Researcher: The target is a clan AA aspartic protease from Cyanobacteriota.

Target sequence: MIHGVVNLRREATLSLVVGNYSSGQREFINTVIDTGFDGFLSLPSEIITRLGLPWTISNPATLGDGSEVLFDFYTATVIWDGQYREVDIAASETEPLLGMAMLYGYRLQVDNVEGGIVEIKAL

Starting minibinder: NSNNPGVDYPPMLKFLQEAHKDLMAMLAKAKAVRKESIKKEKYIRILKSQIRSTERLIAVVKEEIAAQ

Predicted starting complex, target first:
Amino acid sequence: MIHGVVNLRREATLSLVVGNYSSGQREFINTVIDTGFDGFLSLPSEIITRLGLPWTISNPATLGDGSEVLFDFYTATVIWDGQYREVDIAASETEPLLGMAMLYGYRLQVDNVEGGIVEIKAL
Amino acid sequence: NSNNPGVDYPPMLKFLQEAHKDLMAMLAKAKAVRKESIKKEKYIRILKSQIRSTERLIAVVKEEIAAQ
């Protein structure tokens, strides 16, 4: 089970280790959960550069407002619910987002109040 | 029983052990805050959740290395 928190801006948030397998660089990154984003994670270019994440491809991704935008994608490693996952990272200058691809197979439960509990449990 | 052929487990173990060290340091720092608060308690819970995930994964990777 994974735990997060609702912040002062009424966003469900979750922090996880994101890293570069080849270099061993890693960071504990706070993300906003965005059920309108169909990818795994998005990260700003500063974090992608700092972690040295390898570029993989340019592809469309769907944003929280339903728009499709062409993004550069990178590869990162995450620690997710006791799993080592290699995932695609969309490059975007927004705050880090966690999308529906990461949540696939999980129940998301949000106590939608300031400081409320976010729980993510495997189905 | 390894179901992940081609995975290079020793570098993965090193990565996970270093991530665990980072998380434990963050936990110790959070616990050293003298004033009890709901914000401190929730941050500690979030850290512990990621630590447990990392520890379980370390145990799995060690078993995979031993099985090779």

Modeller: Every structure and binding effect discussed here is computed rather than measured.

Researcher: Does F15Y+D22L+L57S compromise recognition of the target?

Modeller: Yes, predicted recognition is worse, so the starting design stays. In its first helix, Phe15 lies against target Gly19, Gly24, Arg26 and Tyr84, and Asp22 forms a salt bridge with that arginine. In its second, Leu57 covers target Gly82, Gln83 and Tyr84. The candidate cannot be placed reliably. The added hydroxyl, the lost charge or the smaller, polar serine could each be responsible.

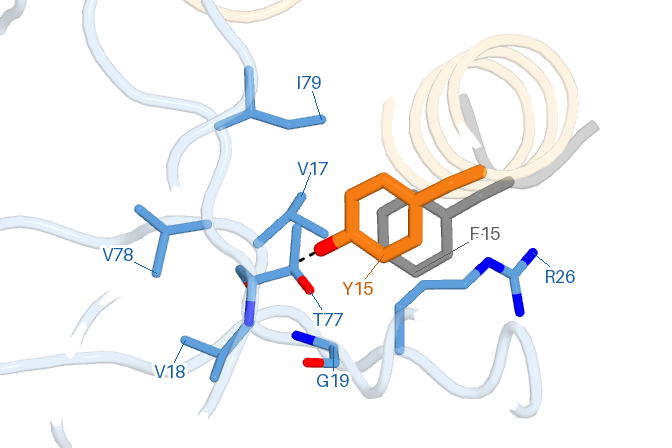
F15Y near target Val17, Gly19, Arg26 and Thr77, with the old side chain gray, the new one orange and target residues blue. These views use one predicted model apiece and draw its polar contacts as dashes; the text counts only contacts that most of the models share.

Researcher: Does R45H weaken or strengthen the association?

Modeller: Neither, by prediction, and it is not kept. The binder's Arg45, on the second helix, rests against target His3. Histidine preserves that contact and adds a hydrogen bond to it, with no evident benefit.

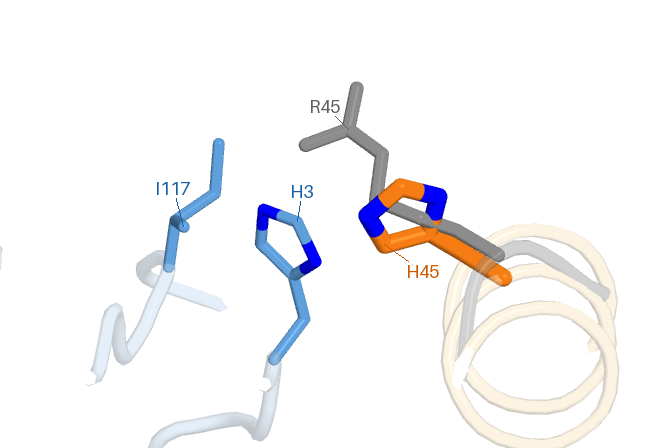
R45H beside target His3 and Ile117.

Researcher: Can you tell me whether K42A+S53G improves affinity?

Modeller: Yes, predicted affinity improves greatly, making this the best design so far. On the binder's second helix, Ala42 retains the lysine's contact with target Val5 but gives up its packing and hydrogen bond with target Gly115. The binder's Ser53 touched target Asp81 and hydrogen-bonded to the backbone of target Gly82, whereas glycine only grazes Gly82.

Elsewhere, binder Met12 gains a backbone hydrogen bond to target Tyr21, and binder Phe15 and Ile38 reach target Thr77 and Gly115, respectively. Binder Gln50 loses target Val17 and its bond to the backbone of target Ile79. Smaller side chains may let the helices settle more favorably, though neither mutation can be credited alone.

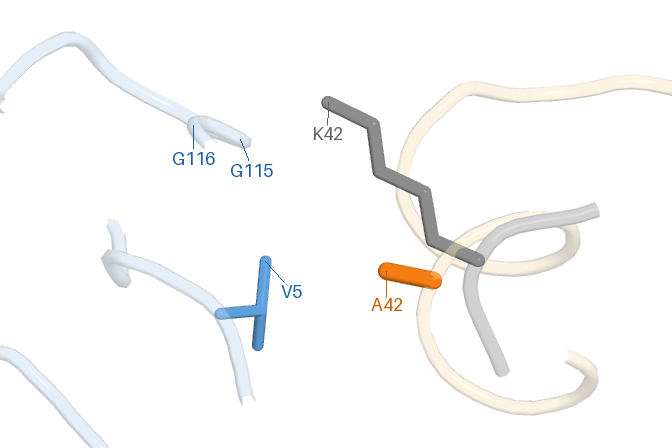
K42A beside target Val5, Gly115 and Gly116.

Researcher: Evaluate M12L+E18R+D22T against the best design so far.

Modeller: It is expected to underperform by a wide margin and is dropped. Binder Met12 sat against target Tyr84, while binder Glu18 and Asp22 both formed salt bridges with target Arg26. No dependable arrangement emerges for the candidate. Removing both acids and putting a positive charge near that arginine plausibly hurts, and the branched leucine may contribute.

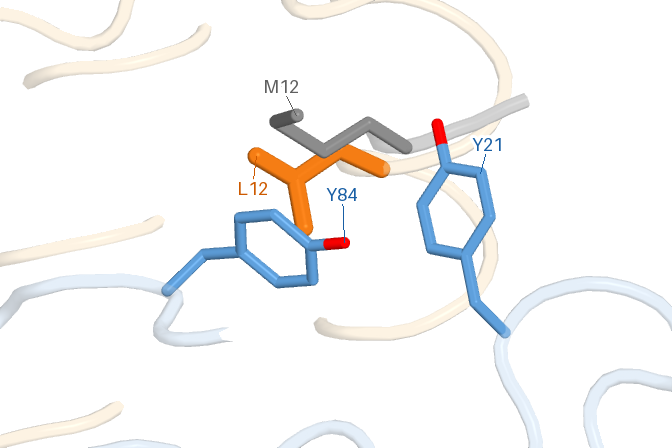
M12L beside target Tyr21 and Tyr84.

Researcher: How does P11K+E18D+Q50E stack up on binding?

Modeller: It comes out ahead in the predictions, and all three mutations carry forward. Binder Pro11 only brushed target Tyr21, while lysine lies against both Tyr21 and neighboring Ser22. The shorter Asp18 still touches target Arg26, without the salt bridge.

Binder Gln50 hydrogen-bonded to the backbone of target Ser15 and touched target Leu16 and Phe28. Glutamate keeps that packing, adds target Val17 and Ile79, and bonds to the Val17 backbone instead. A carboxylate is a good acceptor for a backbone NH, which may suit this strand. Binder Ile46 also gains target Phe28.

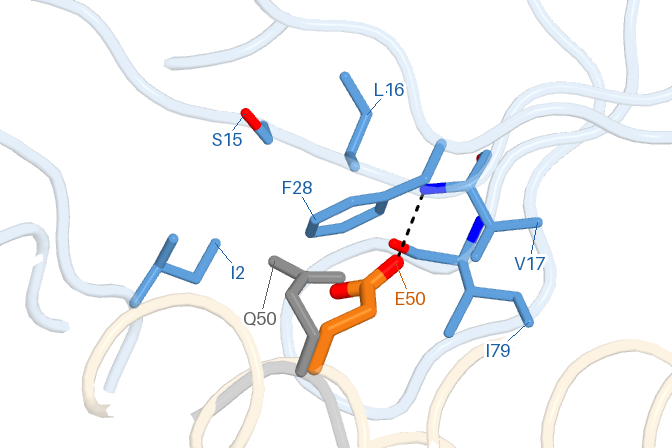
Q50E among target Ser15, Leu16, Val17, Phe28 and Ile79.

Researcher: Does E50F+T54Y make the binder less effective?

Modeller: Yes, it is predicted to be far less effective and is discarded. Phenylalanine cannot reproduce the hydrogen bond from binder Glu50 to target Val17. One helical turn away, tyrosine replaces a small threonine that just reached target Ile79. The candidate's placement is uncertain, so crowding by the two rings is only an inference.

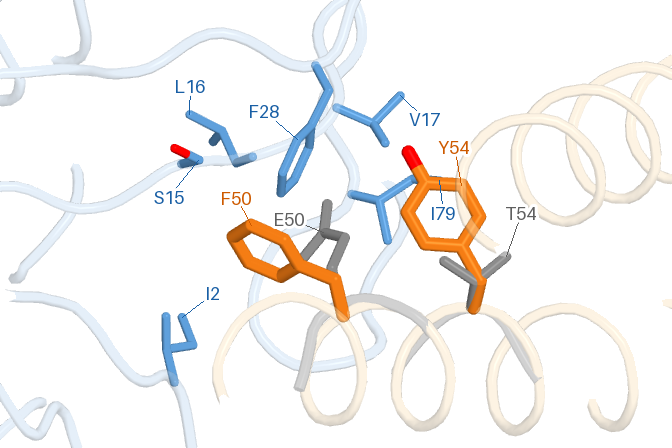
E50F+T54Y laid onto the earlier design's pose, near target Leu16, Val17, Phe28 and Ile79.

Researcher: Does Y9L compromise recognition?

Modeller: No, modelled recognition improves, and this becomes the best design so far. Tyr9, early in the binder's first helix, had no persistent target contact, and leucine only skims target Tyr84. However, binder Val7 now meets target Tyr21 and Tyr84, and binder Met12 reaches target Thr77. The benefit seems indirect, with the smaller side chain perhaps letting its neighbors move in.

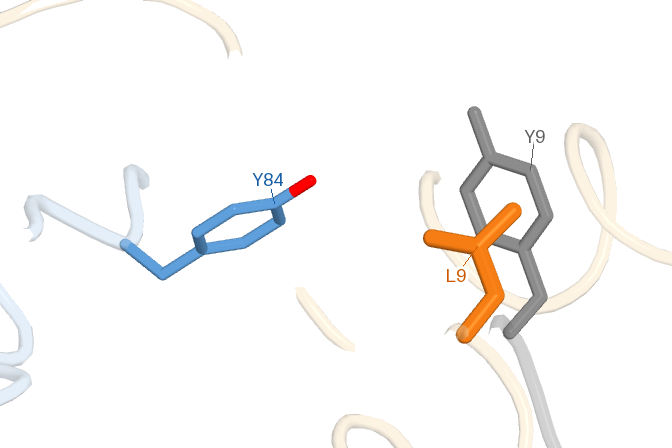
Y9L beside target Tyr84.

Researcher: Does V61A weaken or strengthen the association?

Modeller: It weakens the predicted association, so valine stays. Val61, late in the binder's second helix, leans on target Tyr84, a contact alanine does not maintain. Binder Phe15 and Leu16 pick up that tyrosine, but binder Met12 loses its packing on target Tyr21 and Thr77. Valine's nonpolar bulk probably helps seat this end of the binder.

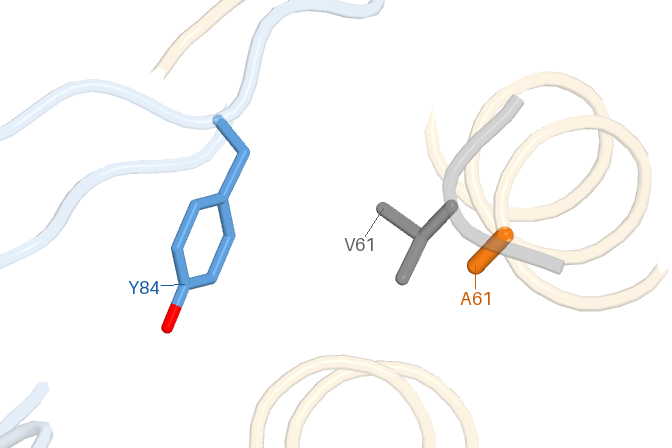
V61A beside target Tyr84.

Researcher: Tell me whether D8E+E50Q improves affinity.

Modeller: No, computed affinity drops sharply, and neither mutation is kept. In the binder's opening loop, Glu8 makes the same backbone hydrogen bond to target Tyr21 as aspartate did. Binder Gln50 switches its bond back to the backbone of target Ser15 and lets go of target Val17 and Ile79. A new salt bridge between binder Arg56 and target Asp81 does not compensate. This points toward glutamate at position 50, although D8E could share the blame.

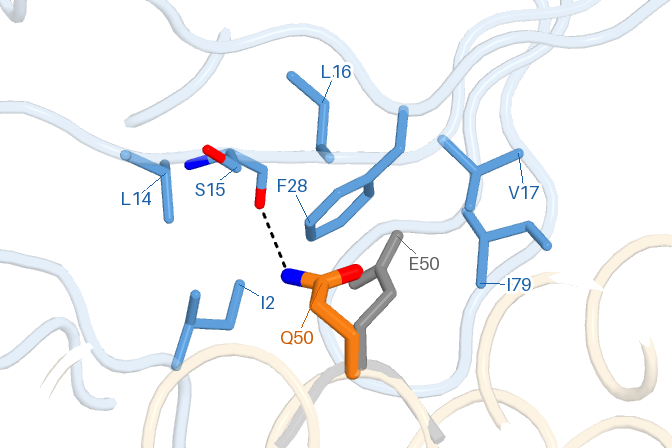
E50Q among target Ser15, Leu16, Val17, Phe28 and Ile79.

Researcher: Evaluate how D8W+S49W+V61Y affects the binder.

Modeller: It is predicted to fall far short of the best design so far, which stands. Binder Trp8 loses the backbone bond to target Tyr21. Binder Trp49 still touches target His3 and now bonds to it, but forfeits serine's bond to the backbone of target Met1. Binder Tyr61 hardly meets target Tyr84, and binder Val7 loses both target tyrosines. The larger rings seem to disturb the fit.

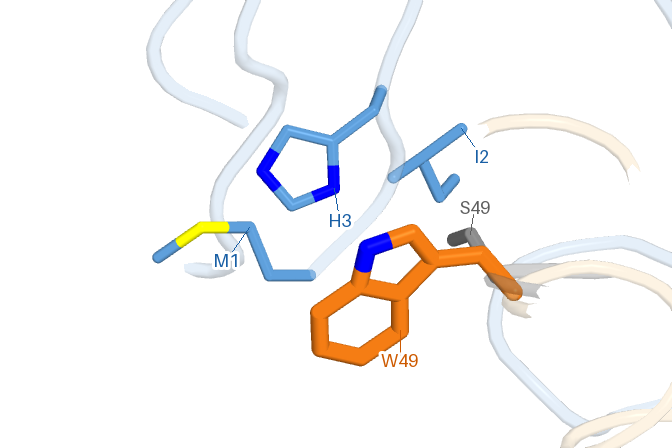
S49W beside target Met1, Ile2 and His3.

Researcher: How does F15M+R45K compare on binding?

Modeller: It is far behind in the predictions and is set aside. Binder Phe15 spanned target Gly19, Asn20, Tyr21, Gly24, Arg26 and Thr77, while binder Arg45 lay on target His3. There is no trustworthy structure for the candidate. Since position 45 tolerated histidine, I suspect the exchange of a flat ring for flexible methionine, but lysine is not tested alone.

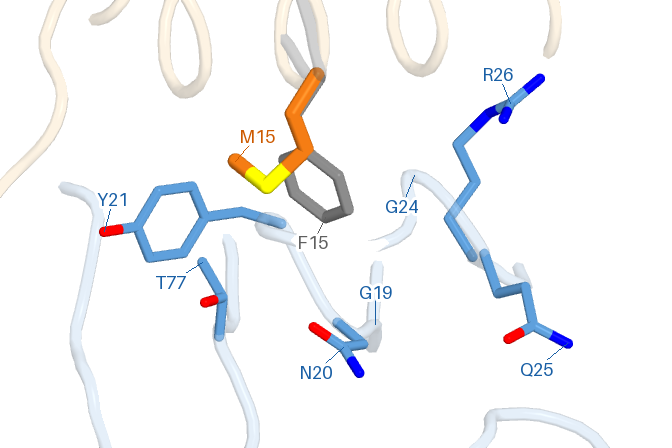
F15M laid onto the earlier design's pose, among target Gly19, Tyr21, Gly24, Arg26 and Thr77.

Researcher: Does V7I+D22A+R56Y render the binder less effective?

Modeller: Yes, modelled binding is much poorer, so nothing carries forward. Isoleucine enlarges binder Val7, which sat against target Tyr21 and Tyr84. Alanine removes the charge that paired binder Asp22 with target Arg26. Binder Arg56 had only glancing contact with target Asp81 and Gly82. The salt bridge is a reasonable suspect, but the candidate has no settled position from which to judge.

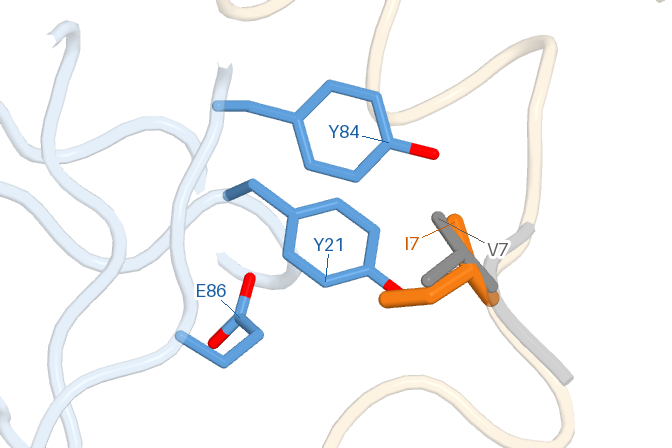
V7I laid onto the earlier design's pose, near target Tyr21, Tyr84 and Glu86.

Researcher: Is recognition compromised by N1T+V7Y+F15H?

Modeller: Yes, severely according to the prediction, and the candidate is dropped. Its binding geometry is unresolved. Binder Asn1 had no lasting contact, so the other mutations are likelier causes. Tyrosine may be too large where binder Val7 met the target tyrosines, and histidine offers a smaller, more polar ring to the patch that binder Phe15 covered.

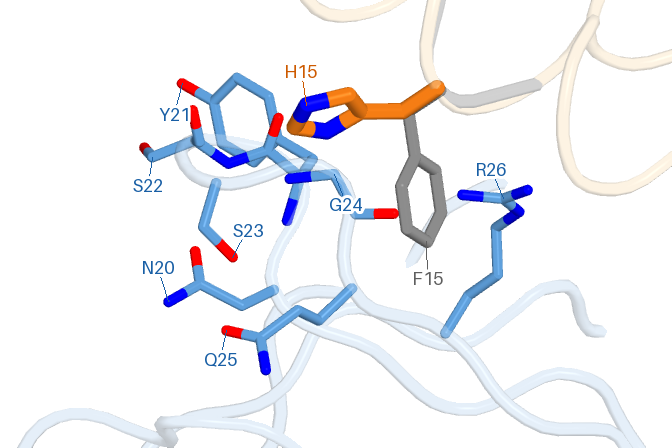
F15H laid onto the earlier design's pose, near target Asn20, Tyr21, Gly24 and Arg26.

Researcher: Does I46E+L47E strengthen or weaken the association?

Modeller: It is predicted to weaken it, so both original residues stay. On the binder's second helix, Ile46 covered target His3, Gly4, Val5 and Phe28. Glutamate keeps only Gly4, while adding a hydrogen bond to the backbone of target Ser15. Binder Glu47 still touches target Phe28, as leucine did. Partly burying charges on this largely nonpolar patch probably costs more than the new bond returns.

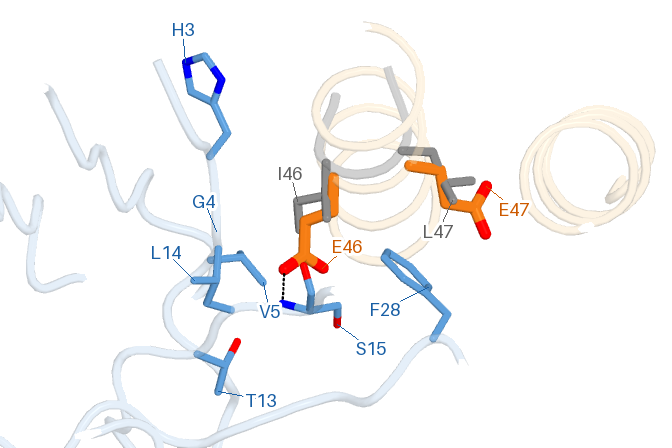
I46E+L47E near target His3, Gly4, Val5, Ser15 and Phe28.

Researcher: Can you say whether Y43G improves affinity?

Modeller: No, expected affinity is about steady, and the mutation is not adopted. Binder Tyr43 only grazed target Phe28, and glycine makes no consistent contact. That ring appears to contribute little to the interface.

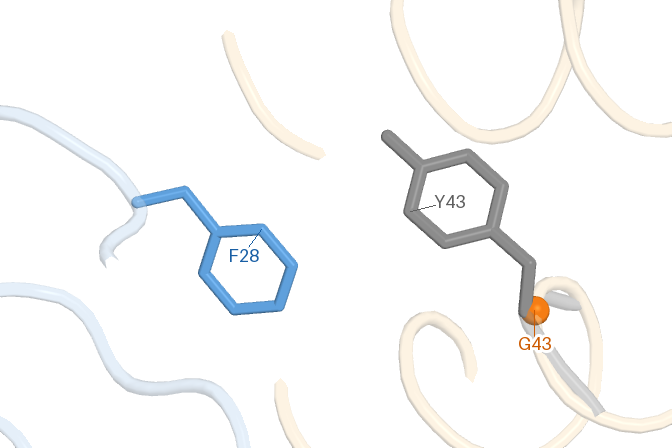
Y43G beside target Phe28.

Researcher: Evaluate D18E against the best design so far.

Modeller: It probably matches it in predicted binding, and Asp18 stays. Both binder residues touch target Arg26, and the longer glutamate restores the salt bridge. That may add little because binder Asp22 already pairs with the arginine. It also suggests that E18D was not the main source of the earlier gain.

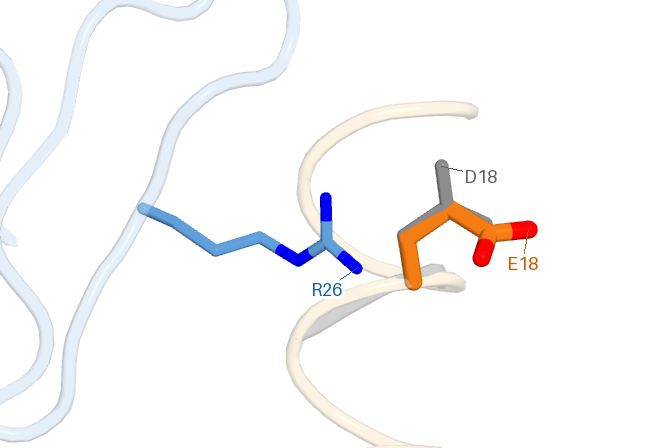
D18E beside target Arg26.

Researcher: How does M12G+R52M+L57F stack up?

Modeller: It is far behind on computed binding and is not kept. Binder Met12 nestled against target Tyr21, Thr77 and Tyr84, whereas glycine offers only backbone hydrogen bonds to the tyrosines, which binder Val7 no longer touches. Binder Met52 loses arginine's faint contact with target His3. Binder Phe57 covers target Gly82, Gln83 and Tyr84, as leucine did. Losing methionine's packing, perhaps with a loosened helix, is the likeliest cause, though it is not isolated.

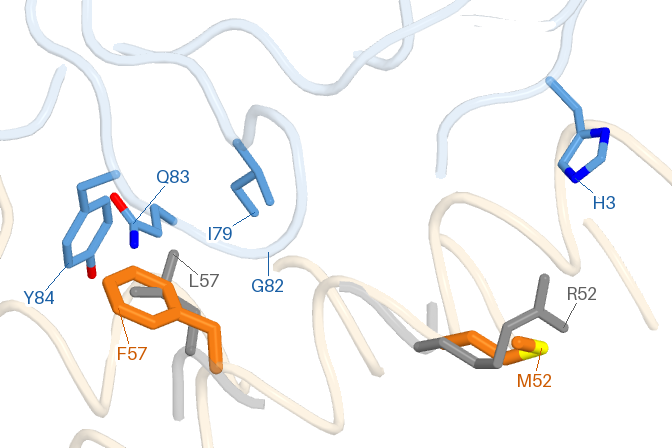
L57F+R52M near target His3, Gly82, Gln83 and Tyr84.

Researcher: Which design is best overall?

Modeller: The one carrying Y9L+P11K+E18D+K42A+Q50E+S53G. It is predicted to bind far better than the start, and its interface is modelled with confidence.

Its sequence: NSNNPGVDLPKMLKFLQDAHKDLMAMLAKAKAVRKESIKKEAYIRILKSEIRGTERLIAVVKEEIAAQ

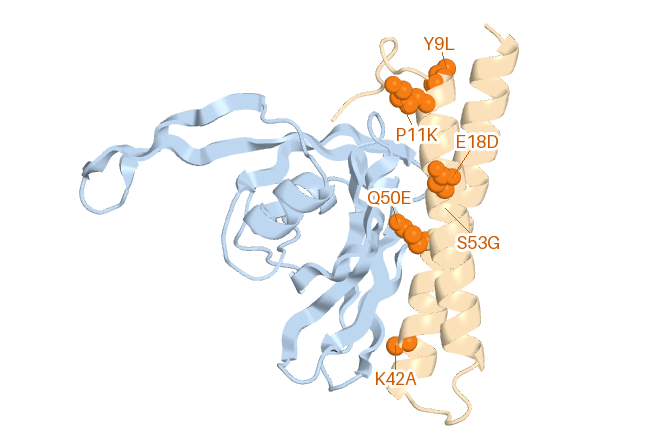
The whole final complex, with the target pale blue, the binder pale orange and side chains that differ from the start as orange spheres.

Researcher: What does this target want from a binder?

Modeller: The predictions favor nonpolar side chains of the right size on two patches. Around target Tyr21, Thr77 and Tyr84, these are binder Val7, Met12, Leu57 and Val61, with Phe15's flat ring extending to target Gly19 and Gly24 and Leu9 apparently helping indirectly. Around target Phe28, they are binder Leu23, Met26, Ile46 and Leu47.

They also favor an acid at binder position 22 facing target Arg26, glutamate at 50 against the backbone of target Val17, and small residues at 42 and 53. Those preferences, like the ones at 7, 12, 15 and 57, rest on combined mutations, and positions 23 and 26 on contacts alone. Binder positions 18, 43 and 45 tolerate the single mutations tried.

The predictions argue against charging the binder's 46 and 47 pair, shrinking Val61, and combinations that remove Met12, Phe15 or Asp22 or put large rings at 7, 8, 49, 50, 54 or 61.